# Tuning a nanobody against a molluscan BTB domain

The target was a BTB domain-containing protein from a mollusc, and the sequence used may be just one domain of it.

Target sequence: MSELHKIRDGRIKLDIGGHQFTTSLTSLTRDPASMLSAMFSGRHDLKTEADGSYFIDRDGTHFRYILNYLRDGMIKEGTLPLNDNLWRELLTEAEYYQLNDLTEYLSSLLYSKSTPEGDTFV

Starting nanobody: QVQLVESGGGLVQAGDSLRLSCAASGRGFSRLSMGWFRQALGKEREFVAVIRGITGSTYYTDSVKGRFTISRDNAKNTVYLQMNSLKPEDTAVYYCARVIFLRIGTDVESLRPDYWGQGTQVTVSS

In silico complex, binder last:
Amino acid sequence: MSELHKIRDGRIKLDIGGHQFTTSLTSLTRDPASMLSAMFSGRHDLKTEADGSYFIDRDGTHFRYILNYLRDGMIKEGTLPLNDNLWRELLTEAEYYQLNDLTEYLSSLLYSKSTPEGDTFV
Amino acid sequence: QVQLVESGGGLVQAGDSLRLSCAASGRGFSRLSMGWFRQALGKEREFVAVIRGITGSTYYTDSVKGRFTISRDNAKNTVYLQMNSLKPEDTAVYYCARVIFLRIGTDVESLRPDYWGQGTQVTVSS
Repeated sequence: MSELHKIRDGRIKLDIGGHQFTTSLTSLTRDPASMLSAMFSGRHDLKTEADGSYFIDRDGTHFRYILNYLRDGMIKEGTLPLNDNLWRELLTEAEYYQLNDLTEYLSSLLYSKSTPEGDTFV
Repeated sequence: QVQLVESGGGLVQAGDSLRLSCAASGRGFSRLSMGWFRQALGKEREFVAVIRGITGSTYYTDSVKGRFTISRDNAKNTVYLQMNSLKPEDTAVYYCARVIFLRIGTDVESLRPDYWGQGTQVTVSS
């Protein structure tokens, strides 16, 4: 029973390691190369939990940054805190979800120095 | 620190081939996108080619499609530009750059270079 090839109201509930999110199918499938797009494109049978959410066994603590990136369809510079630990944790999740552009961006922050003009939001 | 060093430029005749190299230092080369740009005398620097780090996908400006090939060797942290069927209008300083894509989907218009090499001169005589 694949429910994803049928027309939905556009709302998807996610449970990411106990963290709840609600978003659109359009956002989740924004990056056609991603694991999220593969999961929700209608090519796989997906099973909901009793509450109607789709469970993903990952750390959901910083998933809002992943989701906002998908909602925007781009990296909005200046919106990510200047925090190396956050960037490393996000990089791990971006790689898991196969978000190649975000992975490259976070890698560029972690593996090279910022401009010499001091602190900037990234 | 990221450092990019181009080599392989020179003087050639129209119809000849050249291969440019760009040696990159620093960590994470295989995850990062690399590009070639060029600047002819009196003109703005222009995009030539890009190769994605993770996917290996390549993209070219129209004037070089079918003649130029970008490639990479991750074991050597090196990016190449094979330039075939060279024309006098290809004469320029060629720059290697590390690039990021701000928009999902490899939108070349959203491409932002963040590190540049020093450049290597390519001169094509008629």

The site had two parts. The nanobody's CDR1 and CDR2 loops met a helical surface bearing target E95, D101, E104, S107 and Y111, while CDR3 also reached across to the target loop running from G73 to E77. Numbering is sequential along each chain and follows no antibody scheme.

Every structure here was modelled, and every binding effect is a prediction rather than a measurement. Each mutant was made from, and compared with, the best design so far, called the parent sequence.

## 1. R31Y, L32F, D114Y

In CDR1, R31 formed a salt bridge with target E95, and L32 rested on target S107 and S108. In CDR3, D114 grazed target S108. Swapped into the parent sequence, the three substitutions boosted predicted binding and were carried forward. Y31 hydrogen-bonded to target E95, Y31 and F32 both reached target Y111, and Y114 hydrogen-bonded to target E77. Added aromatic packing may have helped, as may removing a negative charge near E77, but their effects could not be separated.

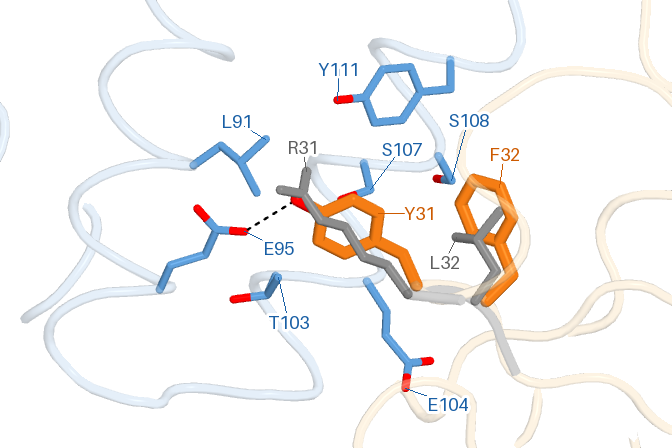
R31Y and L32F near target E95, S107 and Y111, with old side chains gray, new ones orange and target residues blue. The close-ups each come from a single predicted structure, whose polar contacts are dashed; the discussion ignores those that don't recur across predictions.

## 2. I100Y, R103I, R112G

In CDR3, I100 lay against target E104 and Y105, R103 touched target M74, and R112 formed a salt bridge with target E77. For this mutant, predicted association was strongly disfavored relative to the parent sequence. No reliable binding pose emerged. Crowding by the tyrosine and loss of the salt bridge are both plausible causes.

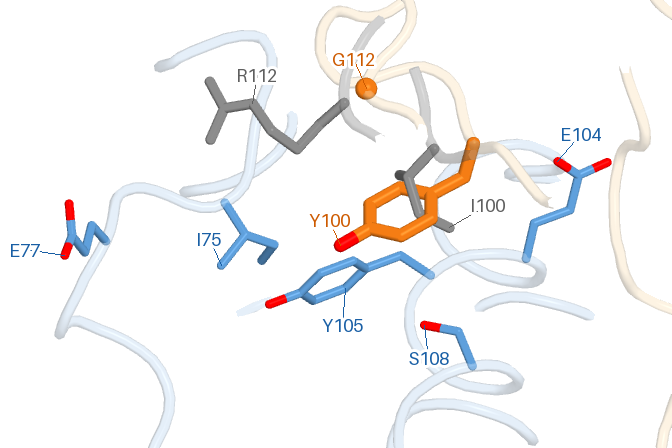
I100Y and R112G with target E77, E104 and Y105.

## 3. I54Y, I104V, R112N

CDR2's I54 touched target N100, T103 and E104. In CDR3, I104 nestled among target R30, D31, Y69 and G73, while R112 paired with target E77. In brief, the prediction was much worse. The nanobody could not be placed with confidence, so an underfilled pocket at 104, excess bulk at 54 and the lost charge all remained suspects.

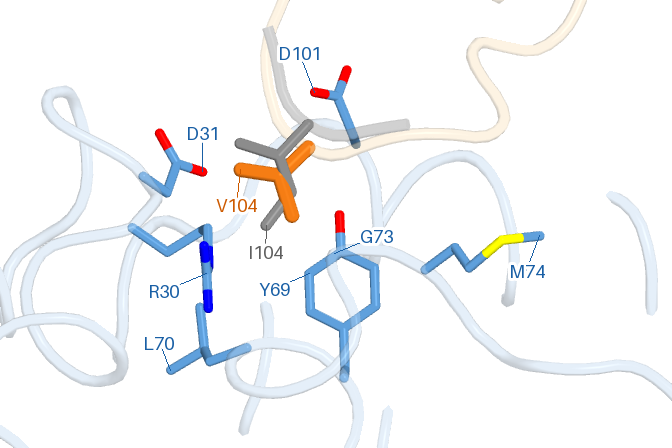
I104V with target R30, D31, Y69 and G73.

## 4. Y31F, R98L, R112N

Y31 hydrogen-bonded to target E95, CDR3's R98 did so to target S112, and R112 paired with target E77. These substitutions seemed to hurt modelled binding. All three polar links vanished, the pose shifted, and binder L102 lost its backbone bond to target I75. New packing, including L98 against target Y111, apparently did not compensate.

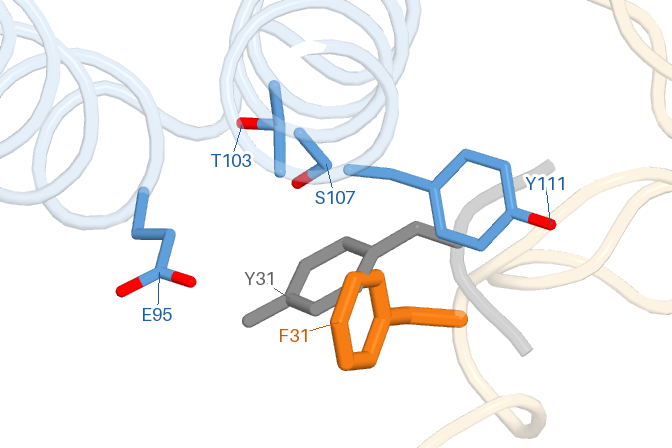
Y31F with target E95, T103, S107 and Y111.

## 5. R103Y, R112K, Y114G

R103 lay against target M74, while R112 and Y114 both engaged target E77. The substitutions left the nanobody's predicted hold looser than that of the parent sequence. Y103 and K112 kept the old partners, but G114 made no lasting contact, and binder I100 lost touch with target E104. Losing the tyrosine at 114, or gaining a flexible glycine, may explain the cost.

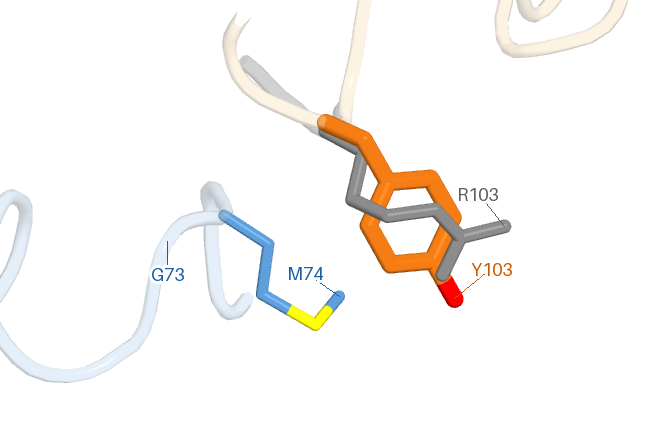
R103Y with target G73 and M74.

## 6. R112K, Y114I, Y115H

R112 and Y114 engaged target E77, and neighboring Y115 hydrogen-bonded to target S112. This mutant was predicted to bind about as strongly as the parent sequence, which was retained. K112 kept the salt bridge, I114 only brushed target S108, and H115 touched target S112 without the hydrogen bond. Binder F32 lost its packing, while binder R52 gained a salt bridge with target E104, so losses and gains may have cancelled.

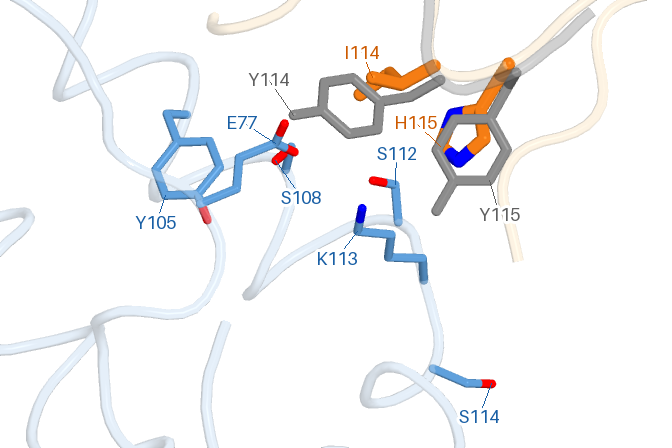
Y115H and Y114I with target E77, S108 and S112.

## 7. V99N, L102V, I104N

In CDR3, V99 scarcely met target E104, whereas L102 and I104 combined side-chain packing with backbone hydrogen bonds to target I75 and G73, respectively. Introduced into the parent sequence, the substitutions severely impaired predicted binding. Modelling gave no trustworthy pose. Shortening one hydrophobic anchor and making the other polar could have unseated the loop.

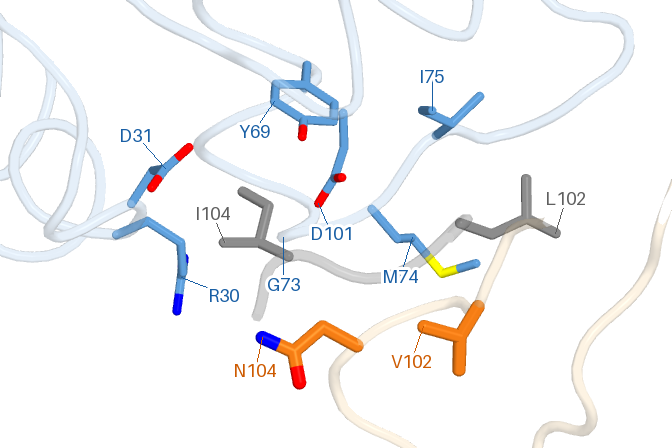
I104N and L102V, laid onto the parent's pose, with target Y69, G73 and I75.

## 8. Y31R

Y31 hydrogen-bonded to target E95 and leaned on target T103, S107 and Y111. With arginine restored, predicted association was favored, and this mutant became the parent sequence. R31 regained its salt bridge with target E95 and hydrogen-bonded to target S107, while binder F32 added contact with target E104. A positive charge probably suited E95 better than a neutral hydroxyl. This suggests that the first mutant's gain came from L32F, D114Y or both.

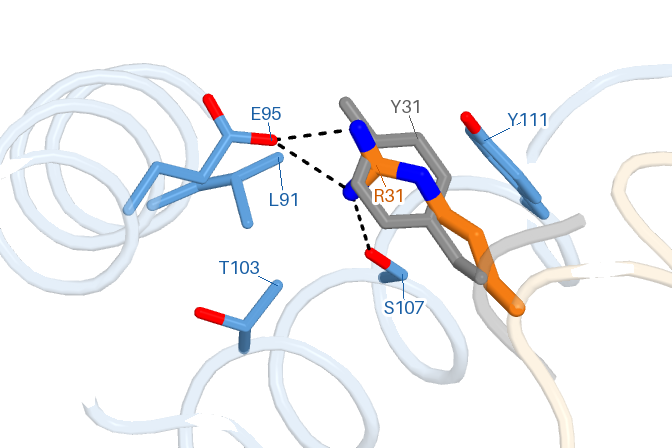
Y31R with target E95, S107 and Y111.

## 9. F32L, I54V, Y114Q

F32 spanned target E104, S107, S108 and Y111, I54 touched target N100 and T103, and Y114 engaged target E77. The computed verdict was far worse. L32 reached only target S107 and S108, V54 traded target T103 for E104, and Q114 hydrogen-bonded to target S108 instead of E77. New polar contacts apparently could not replace the packing of the larger side chains.

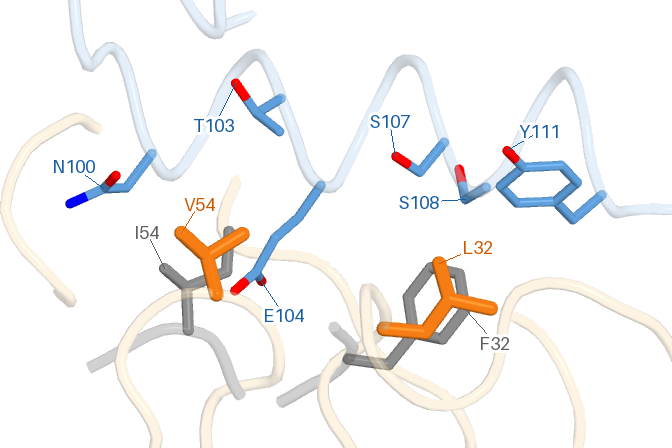
F32L and I54V with target N100, E104, S107 and Y111.

## 10. R27N

CDR1's R27 rested against target Y111 and S114. The substitution seemed not to matter for predicted binding and was not kept. N27 merely skimmed target Y111, suggesting that the arginine's contacts contributed little.

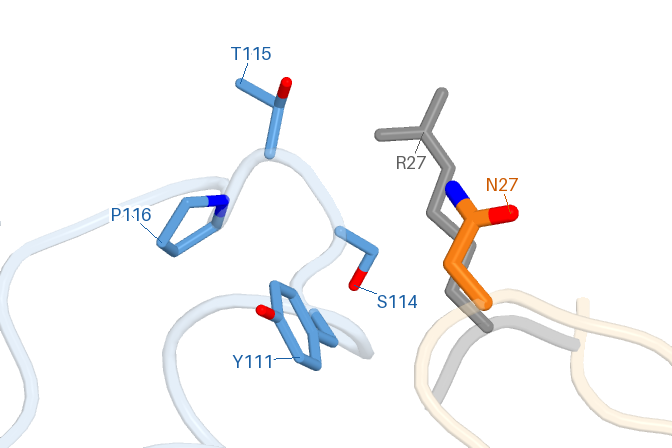
R27N with target Y111 and S114.

## 11. R112K

R112 lay against target E77 and formed a salt bridge with it. Lysine left the predicted hold about as it was, and the parent sequence stood. K112 preserved both interactions, so either positive side chain appeared to serve.

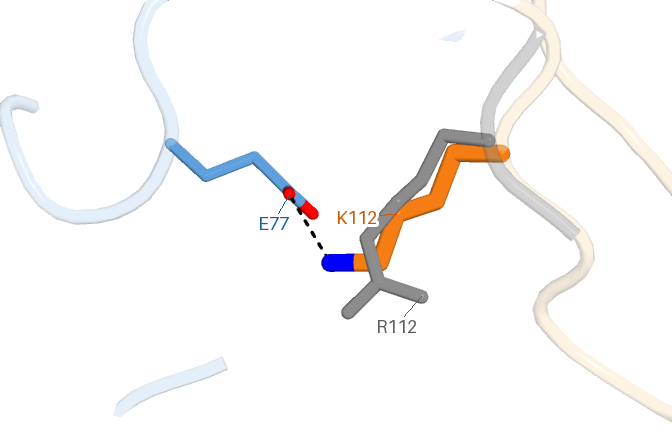
R112K with target E77.

## 12. F101L

CDR3's F101 made only glancing contact with target I75 and D101. The mutant was predicted to bind less strongly. L101 made the same marginal contacts, so these did not explain the result. The ring may have supported the loop's shape.

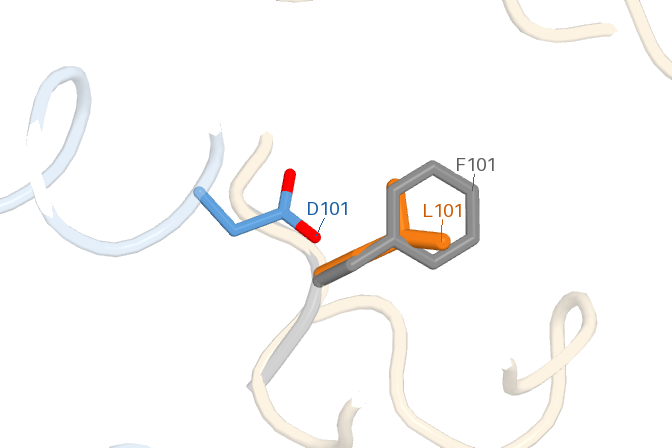
F101L with target D101.

## 13. R27M, L102V, Y115E

R27 touched target Y111 and S114, L102 sat against target I75 and E77, and Y115 grazed target S112. Placed in the parent sequence, these substitutions impaired computed binding. The pose shifted, M27 made no stable contact, and V102 lost its packing and the backbone bond to target I75, although E115 hydrogen-bonded to target Y111. L102V was a plausible cause, but was not tested alone.

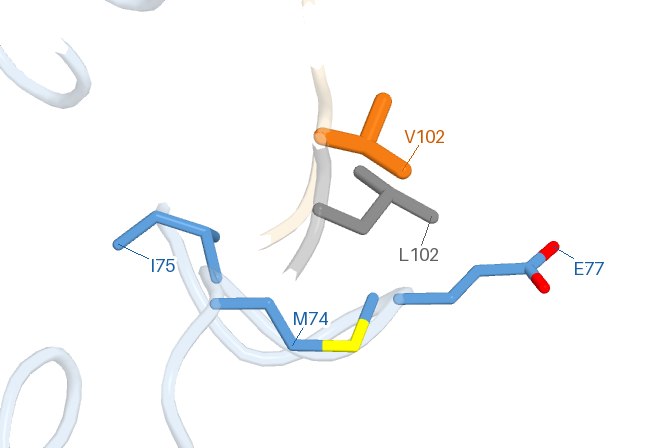
L102V with target M74, I75 and E77.

## 14. L102I

L102 touched target I75 and E77, with a backbone bond to the former. For the nanobody carrying isoleucine, predicted association was disfavored relative to the parent sequence. Those contacts all survived, leaving the loss unexplained. Branching close to the backbone, which isoleucine shares with valine, may fit poorly here.

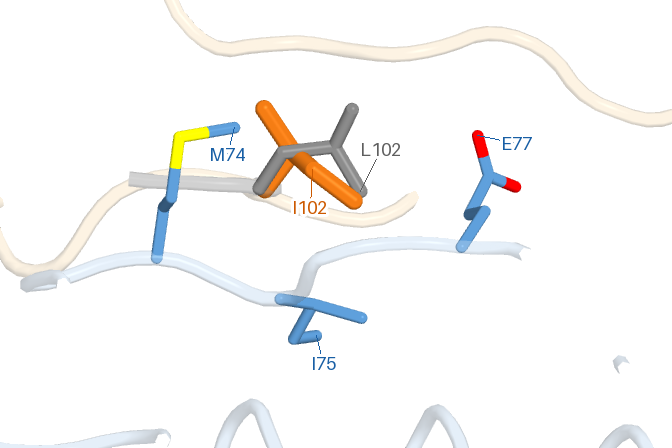
L102I with target M74, I75 and E77.

## 15. F32Y, I54D, Y114F

F32 lay along the target helix from E104 to Y111, I54 touched target N100 and T103, and Y114 hydrogen-bonded to target E77. In a word, the prediction was worse. In a shifted pose, Y32 hardly reached the target, D54 sat near the like charge of target D101, and F114 moved to target S108 and Y111. Charge repulsion, the added hydroxyl at 32 and the missing one at 114 could each have contributed.

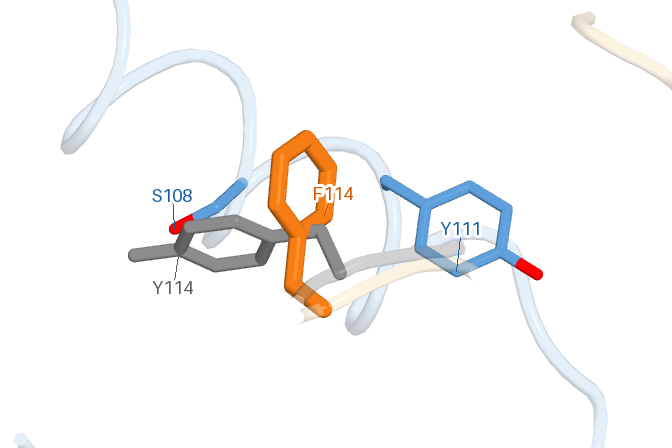
Y114F, with the parent laid onto the new pose, near target S108 and Y111.

## 16. G28A

CDR1's G28 lightly brushed target Y111. The substitution seemed to make no real difference to modelled binding and was not kept. A28 settled against target Y111 while binder F32 lost that contact, perhaps an even trade. New hydrogen bonds from binder R98 to target S108 and S112 brought no evident gain.

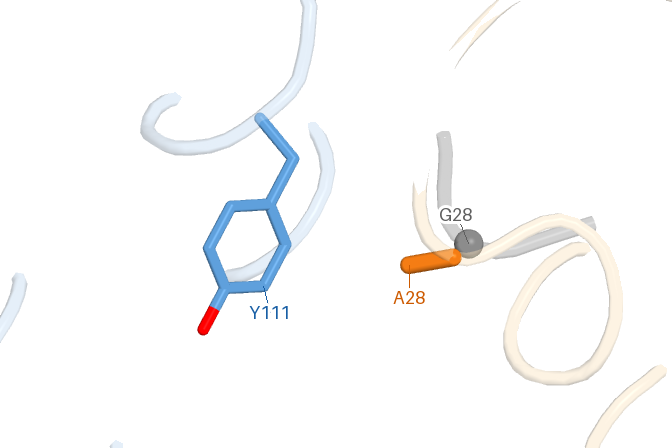
G28A with target Y111.

## 17. R27L

R27 again started against target Y111 and S114. Leucine left the predicted hold essentially unchanged, and the parent sequence stayed. L27 only grazed target Y111, which, as with asparagine, suggested that this position mattered little.

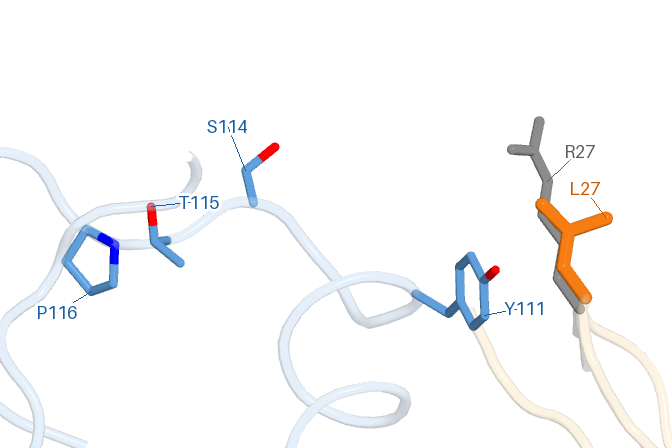
R27L with target Y111 and S114.

## The best design and what the target wants

The best design was mutant 8, which differed from the start by L32F and D114Y. It was predicted to bind far better than the starting nanobody, with a confidently modelled interface.

Final sequence: QVQLVESGGGLVQAGDSLRLSCAASGRGFSRFSMGWFRQALGKEREFVAVIRGITGSTYYTDSVKGRFTISRDNAKNTVYLQMNSLKPEDTAVYYCARVIFLRIGTDVESLRPYYWGQGTQVTVSS

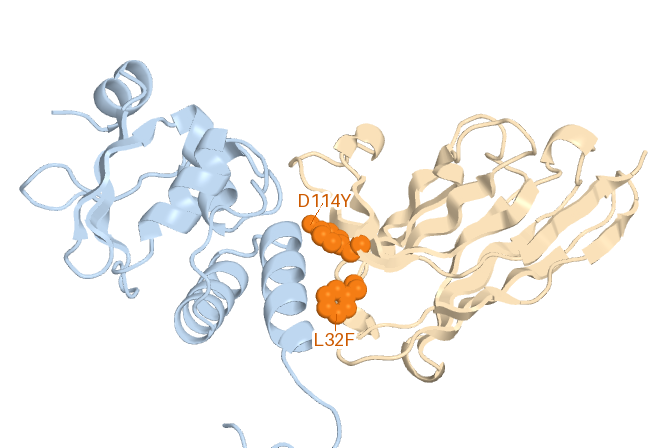
The final complex, with the target pale blue, the nanobody pale orange, and the L32F and D114Y side chains as orange spheres.

Along the target's helices, the predictions favor arginine at binder position 31 to pair with target E95, and phenylalanine at 32 to cover the surface from target E104 to Y111. The best design also kept binder R52 paired with target D101, binder S33 bonded to target E104, and isoleucines at 54 and 100, though none of these was tested alone.

At the target loop, they favor binder L102 and I104, hydrophobic residues whose backbones also bond to the target, with phenylalanine beside them at 101. Target E77 is suited by arginine or lysine at binder 112 and tyrosine at 114, although the benefits of Y114 and F32 were never separated. Binder positions 27 and 28 tolerated the changes tried.

The predictions argue against leucine at 101 and isoleucine at 102. Less directly, the combined mutants warn against valine at 102, a smaller or polar residue at 104, losing the positive charge at 112, and placing an acid at 54 beside target D101.